The target is ribosome-binding factor A.

Target sequence: MEETNRQKKIGGLLQKDLADILQNSLRESGRTGILISVSKVRVTTDLSIAKAYVSIFPSKHQEEVIKEINENKSQIKHEMAQRTRHQLRKMPDLSFYVDDSLEYIDGIEKSIKGKEDPVANPDLLDKRKKS

Starting binder: QNFFKGLSKEERRLYRIVLTQFRQYGRNPRALREFREYLEEFFRSNGEDGLSPAMKEFFKEVFKEIDEFMEQQ

Modelled complex:
Amino acid sequence: MEETNRQKKIGGLLQKDLADILQNSLRESGRTGILISVSKVRVTTDLSIAKAYVSIFPSKHQEEVIKEINENKSQIKHEMAQRTRHQLRKMPDLSFYVDDSLEYIDGIEKSIKGKEDPVANPDLLDKRKKS
Amino acid sequence: QNFFKGLSKEERRLYRIVLTQFRQYGRNPRALREFREYLEEFFRSNGEDGLSPAMKEFFKEVFKEIDEFMEQQ
């Protein structure tokens, strides 16, 4: 079942600010050896709950970090509400899940390198033809 | 895509996180500056011993791209 345009818009809005909040929280707690991203945010049809899927490196920290994030979700919601107060009347409740996906991200790779990744496969022309 | 398939499972996770964050920051110089700082702190904490030569070169390119973009601003 595909999301509505409003769900997609809210999900995208939340994804951007959540990643920054989570990474900065790790930095402030002295956990500088951990990187985190929010790969997807899916909002329920009534817009009351936002499910955030979080990627964490190194993987040995996944359980500890996701538990800590969920324990602090009320504070994270408060910070998100402040950042989004001009775009959202009501901030959804947050729930955080580990995203352990290893899927290839072709479009994002090109955005970083412009054209091609010089340390990638020597057959770079095949990647260009597929895009 | 063949580069990605040649990475270990843990390297794929790191690679995906870095690319995801770079996409989210786009062309925002302030956000990219902060992202660069997070990466530097990450390297100071972990060192380079756990990264393949390919991933080390990948990160060198990431830093180069960020620095070039910020210099153009």
């Amino acid at each position: 079942m595909e999301e509505t345009n409003r769900q997609k818009k809210i999900g995208g809005l939340l994804q951007k600010d959540l990643a920054d909040i989570l990474q900065n929280s790790l930095r402030e707690s002295g956990r500088t050896g951990i990187l985190i991203s929010v790969s997807k945010v899916r909002v329920t049809t009534d817009l009351s709950i936002a499910k955030a899927y979080v990627s964490i490196f190194p993987s040995k920290h996944q359980e500890e970090v996701i538990k800590e994030i969920n324990e602090n979700k009320s504070q994270i919601k408060h910070e998100m509400a402040q950042r989004t107060r001009h775009q959202l009347r009501k901030m959804p409740d947050l729930s955080f899940y580990v995203d352990d996906s290893l899927e290839y991200i072709d479009g994002i790779e090109k955005s970083i390198k412009g054209k091609e990744d010089p340390v990638a496969n020597p057959d770079l022309l095949d990647k260009r033809k597929k895009s | 895509q063949n580069f990605f398939k040649g990475l270990s499972k843990e390297e794929r996770r790191l690679y995906r996180i870095v690319l995801t964050q770079f996409r989210q920051y786009g062309r925002n110089p302030r956000a990219l500056r902060e992202f660069r700082e997070y990466l530097e702190e990450f390297f100071r904490s972990n060192g380079e011993d756990g990264l393949s030569p390919a991933m080390k070169e990948f990160f060198k390119e990431v830093f180069k791209e960020i620095d070039e973009f910020m210099e153009q601003q």

All structures and outcomes here are computed predictions, not measurements, and real binding may differ.

Binder E61, in helix 4, forms a salt bridge with target K113. Is the E61Y variant predicted to bind more tightly than the starting design? No, about as tightly. The tyrosine finds no lasting partner, so the salt bridge seems dispensable. The starting design remains the current lead.

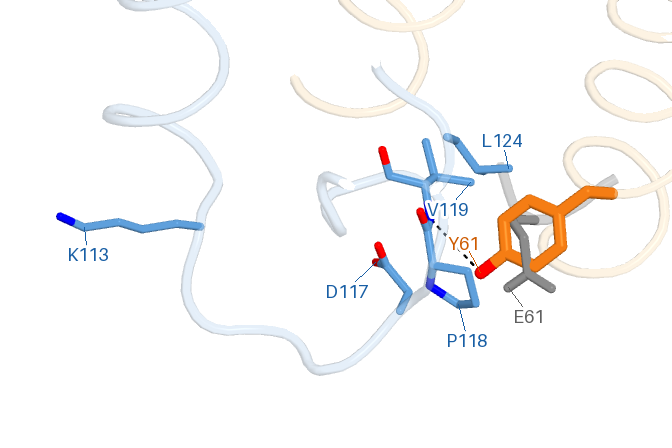
E61Y with target K113, D117 and P118, showing the old side chain in gray, the new one in orange and target residues in blue. Dashes in these pictures mark polar contacts in a single prediction; only those that persist from model to model count as bonds in the text.

In binder helix 3, Y38 rests against target Q23 and R27, and S45 hydrogen-bonds to target T32. Does pairing Y38A with S45G help predicted binding, hurt it, or neither? It hurts. A38 reaches only target Q23, G45 just grazes target G33, and the binder shifts. Lost contacts or glycine's tendency to loosen a helix could be responsible, but neither substitution can be blamed alone.

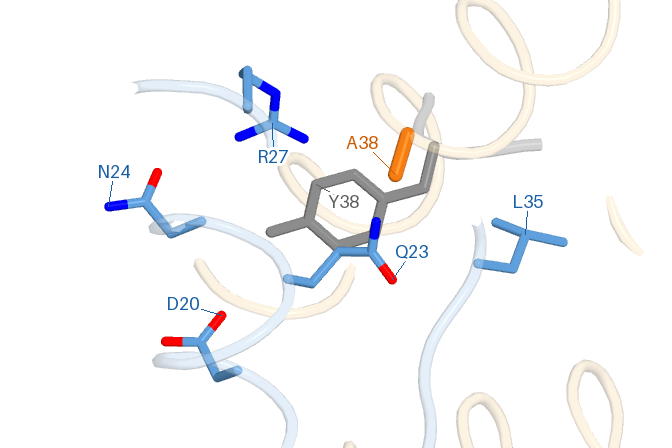
Y38A with target Q23, R27 and L35.

Binder E10, in helix 2, touches target F57 and hydrogen-bonds to target S59, while L39, in helix 3, meets target L35. After E10D and L39P, is the binder expected to bind more or less avidly? Far less avidly, with no reliable placement on the target. Proline may disrupt helix 3, and the shorter aspartate may fall short of its partner.

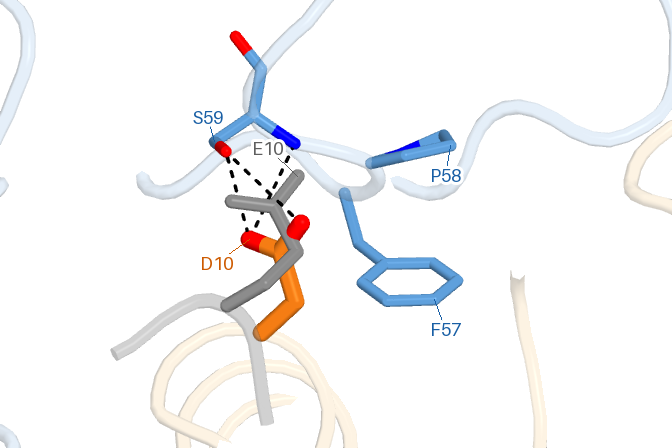
E10D with target F57, P58 and S59.

Binder Q24, in helix 2, lies against target Q15. Is Q24L worth pursuing? Yes, it is predicted to bind better, and it becomes the current lead. Leucine touches both Q15 and K16 of the target. These residues have polar tips but hydrocarbon stems, which probably suit a nonpolar neighbor.

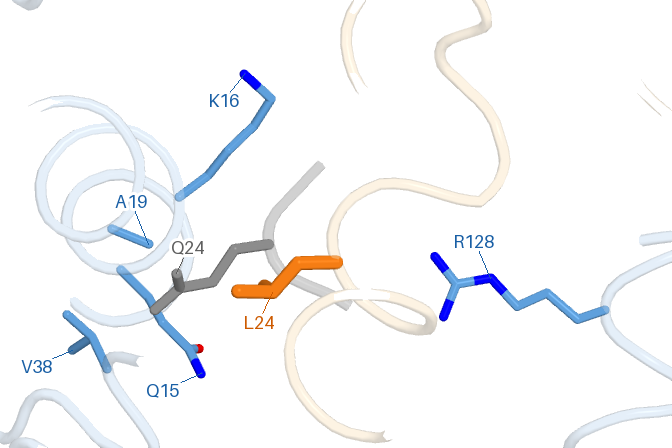
Q24L with target Q15, K16 and A19.

L24S replaces that leucine beside target Q15 and K16. Does predicted binding go up, go down, or stay flat? Down. Serine only brushes target K16, and the binder settles differently. It is probably too small and polar to cover this patch, and the current lead keeps leucine.

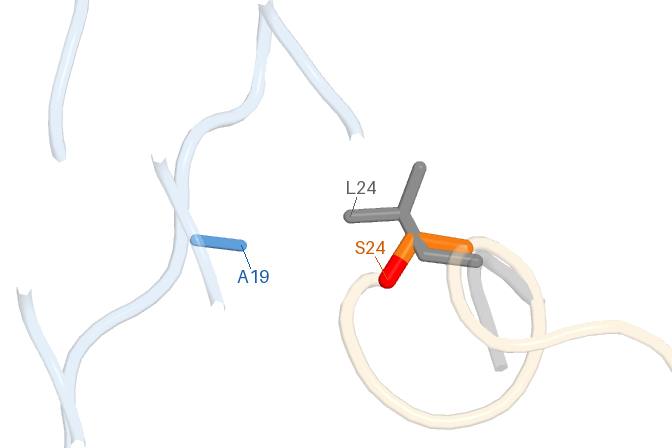
L24S near target A19, with the earlier binder overlaid on the variant's pose.

Binder L14, in helix 2, leans on target F57. Should L14F bind more tightly than the current lead? No, the prediction is less tightly. Phenylalanine reaches target L35 as well as F57, but binder R13 loses target F57 and binder L39 loses target L35. The larger ring may gain its place at its neighbors' expense.

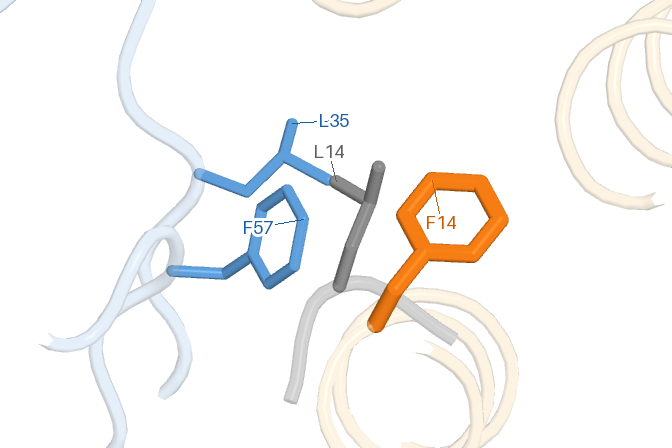
L14F with target L35 and F57.

Binder Y25, in helix 2, makes only glancing contact with target A19 and D20. Is Y25F helpful, harmful, or neutral for modelled binding? Helpful, and it is carried forward. The ring now settles against both residues, and binder Y38 gains a hydrogen bond to the backbone of target I36. Without a hydroxyl that needs water or a polar partner, the ring may be easier to bury.

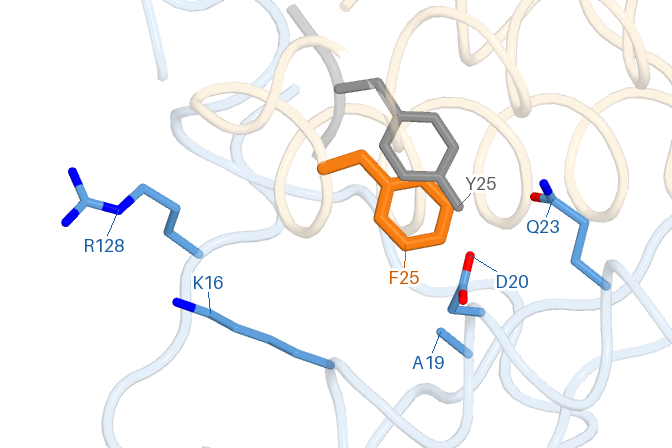
Y25F with target K16, A19 and D20.

Binder Q21, in helix 2, touches target I36 and S37 and hydrogen-bonds to the target backbone at V38. Binder Y38 touches target Q23, R27 and L35 and bonds to the backbone at I34 and I36. With Q21N and Y38A, is predicted binding more or less avid? Apparently neither, so the current lead stands. N21 bonds to the backbone of target I36, while A38 retains only target Q23. Either the tyrosine matters less than its contacts suggest, or the asparagine compensates.

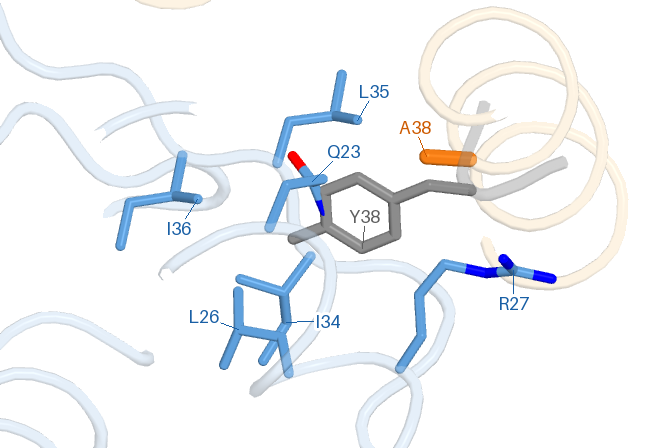
Y38A with target Q23, R27, I34 and I36.

Binder R12, in helix 2, scarcely reaches target L102. Is R12P worth pursuing? No, predicted binding is far worse, and no dependable arrangement of the complex emerges. Proline lacks the backbone hydrogen that a helix uses for bonding, so it probably distorts the main binding helix even from a marginal position.

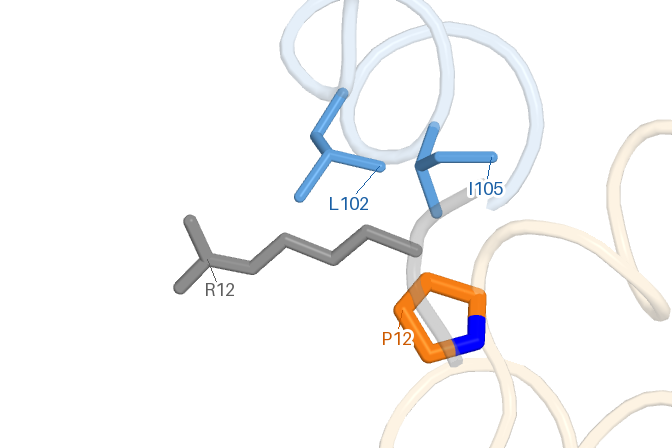
R12P with target L102 and I105.

Binder F42, in helix 3, sits against target G33, L35 and F57. Up, down, or flat: where does F42L send predicted binding? Sharply down. Leucine touches target G33, I34 and L35 but misses F57, and the hydrogen bonds from binder Q21 and Y38 to the target backbone change. The phenylalanine ring seems to span this surface in a way leucine cannot.

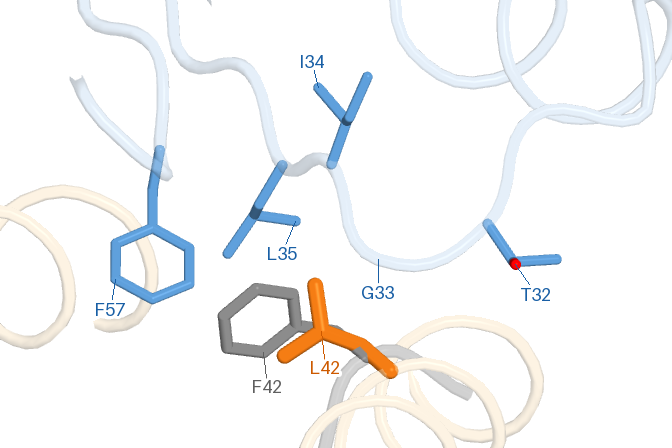
F42L with target G33, I34, L35 and F57.

In the current lead, binder L14 contacts target L35 and F57. Is L14I expected to bind more tightly? No, about as tightly, and leucine stays. Isoleucine keeps both partners despite some rearrangement elsewhere, suggesting that the site accepts another nonpolar side chain of the same size.

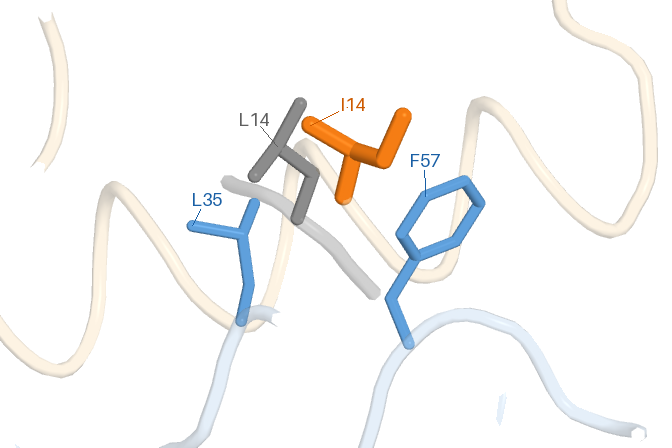
L14I with target L35 and F57.

Binder E34, in helix 3, holds its negative charge near that of target D20. Does E34Y help, hurt, or leave predicted binding alone? It hurts. Tyrosine removes the like-charge pairing and hydrogen-bonds to target N24, but binder Y38 loses its bond to the backbone of target I36, and binder Q21 switches backbone partners. Accommodating the ring may cost more than relieving the repulsion saves.

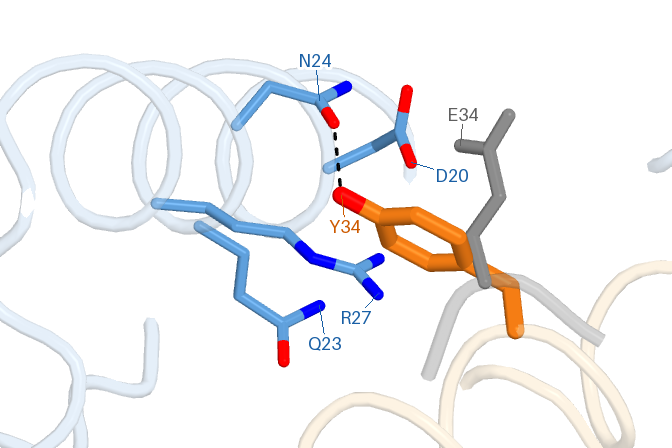
E34Y with target D20, Q23 and N24.

Binder E10 hydrogen-bonds to both the side chain and backbone of target S59, while E41, in helix 3, forms a salt bridge with target R27 and touches T32. After E10A and E41L, is computed binding more or less avid? Far less, and the binder has no convincing position. Neither replacement can make those polar interactions, a plausible cause, though their shares cannot be separated.

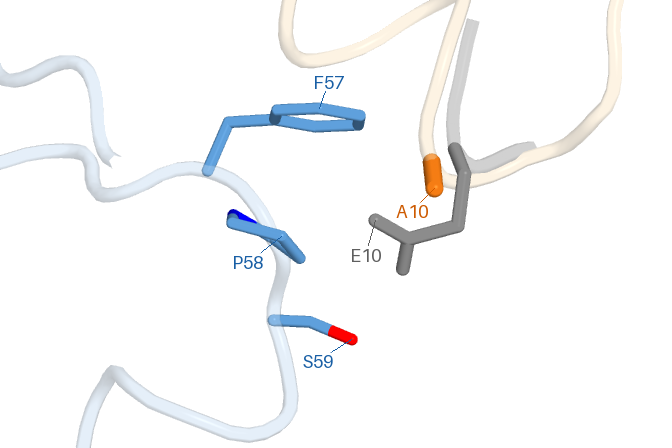
E10A with target F57, P58 and S59, the variant overlaid on the earlier design's pose.

Binder I17, in helix 2, nestles against the target's strands, touching L35, I36, S37, S55, I56 and F57. Is I17H worth taking further? No, it is predicted to bind much worse. Histidine hydrogen-bonds to target S37 but loses the stretch from S55 to F57. A flat, polar ring is probably a poor fit where a branched hydrocarbon joined both strands.

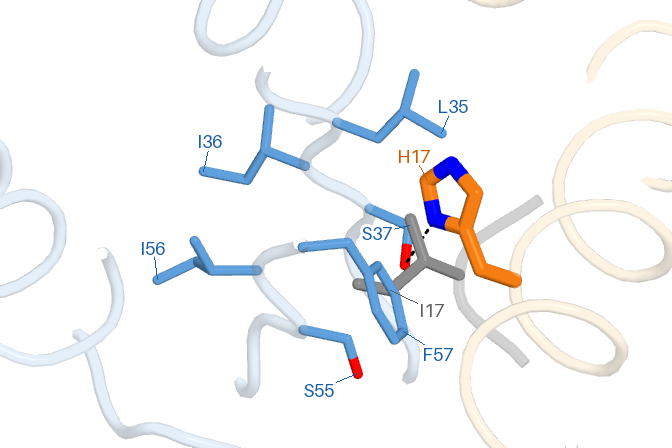
I17H with target L35, S37, S55 and F57.

Neither binder N2, in helix 1, nor A31, in helix 3, has a steady partner on the target. With N2Q and A31M, is predicted binding up, down, or flat? Up, and both join the current lead. Q2 remains unengaged, while M31 reaches target K16 and D20, and binder F25 also gains target K16. Methionine filling out this patch is a plausible explanation, but neither substitution is tested alone.

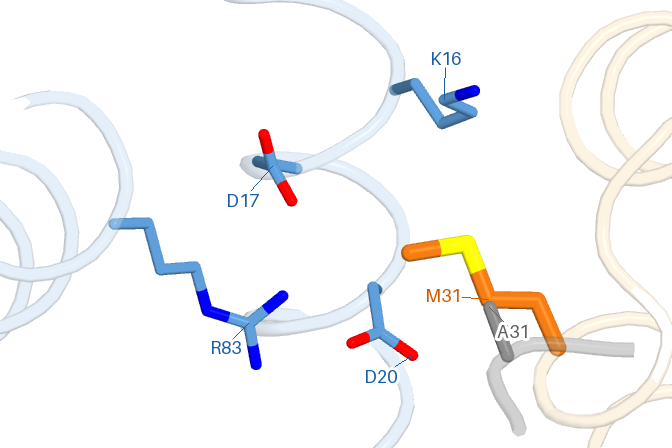
A31M with target K16, D17 and D20.

Binder G6, in helix 1, makes no consistent contact with the target. Does G6K tighten predicted binding? No, it stays about the same, and the current lead is retained. Lysine finds no partner either, probably because this position lies outside the interface.

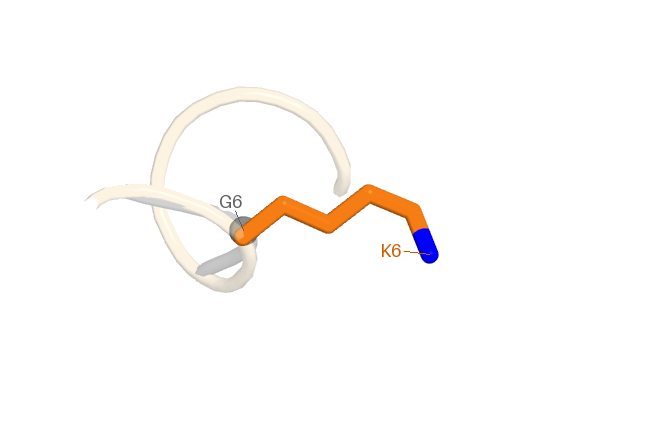
G6K, with the earlier binder overlaid on the variant's pose and no target residue near enough to draw.

Binder L14 now touches target F57, and binder E41 still pairs with target R27. How would you rate L14W with E41L: helpful, harmful, or neutral? Harmful to predicted binding. W14 keeps target F57, and L41 lies against target R27 and T32 without a salt bridge. Binder Q1, F4 and R12 also lose contacts with the target loop around L102. Excess bulk at position 14 would echo L14F, though the missing charge may contribute too.

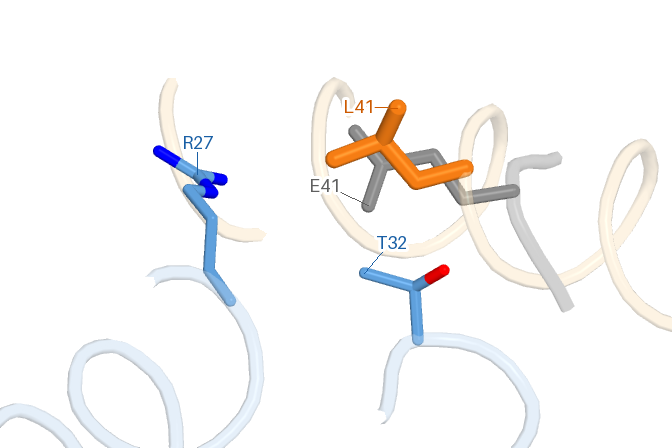
E41L with target R27 and T32.

Binder F42 covers target G33, L35 and F57, and binder S45 hydrogen-bonds to target T32. After F42M and S45G, should we expect more or less avid binding? Less, by prediction. Methionine keeps the ring's partners and adds target I34, but G45 lets go of the target, and binder L24 and F25 lose target K16. A flexible chain may stand in poorly for a rigid ring, or glycine may weaken the helix and its hold on the target loop.

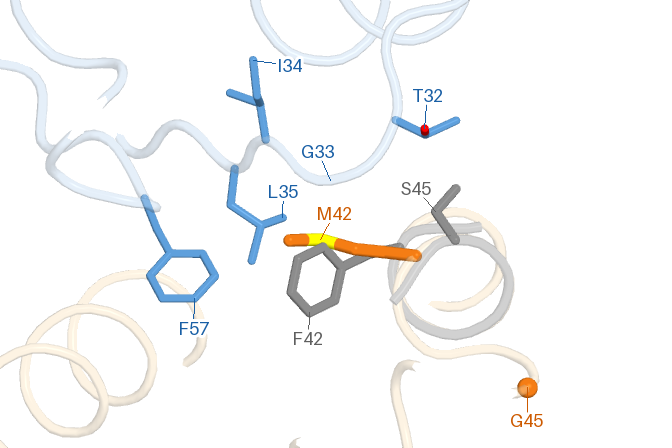
F42M and S45G with target T32, G33, L35 and F57.

The best design overall carries N2Q, Q24L, Y25F and A31M. It is predicted to bind far better than the starting design, and its interface is modelled with confidence.

Final binder: QQFFKGLSKEERRLYRIVLTQFRLFGRNPRMLREFREYLEEFFRSNGEDGLSPAMKEFFKEVFKEIDEFMEQQ

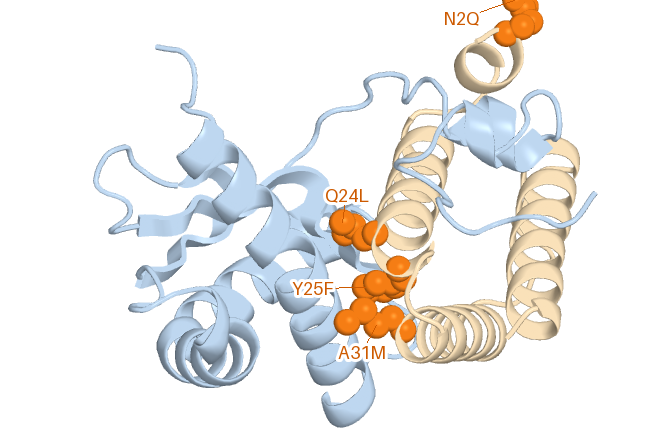
The whole final complex, with the target in pale blue, the binder in pale orange and side chains that differ from the start as orange spheres.

So what does this target want from a binder? The predictions favor a nonpolar center over target L35 and F57: a branched hydrocarbon at binder position 17, phenylalanine at 42, and leucine or isoleucine at 14. They also favor nonpolar cover for the target helix from Q15 to D20, supplied by binder L24 and F25 and probably M31, whose benefit is seen only alongside N2Q.

Around these patches, the predictions favor keeping binder E10 with target S59, binder E41 with target R27, and binder S45 with target T32, although that evidence comes entirely from paired substitutions. Binder positions 6 and 61 appear more forgiving.

They argue against proline in the binding helices, histidine at binder position 17, a small polar residue at 24, leucine at 42, and aromatic bulk at 14 or 34. A new contact or hydrogen bond does not ensure better predicted binding when the surrounding contacts are disturbed.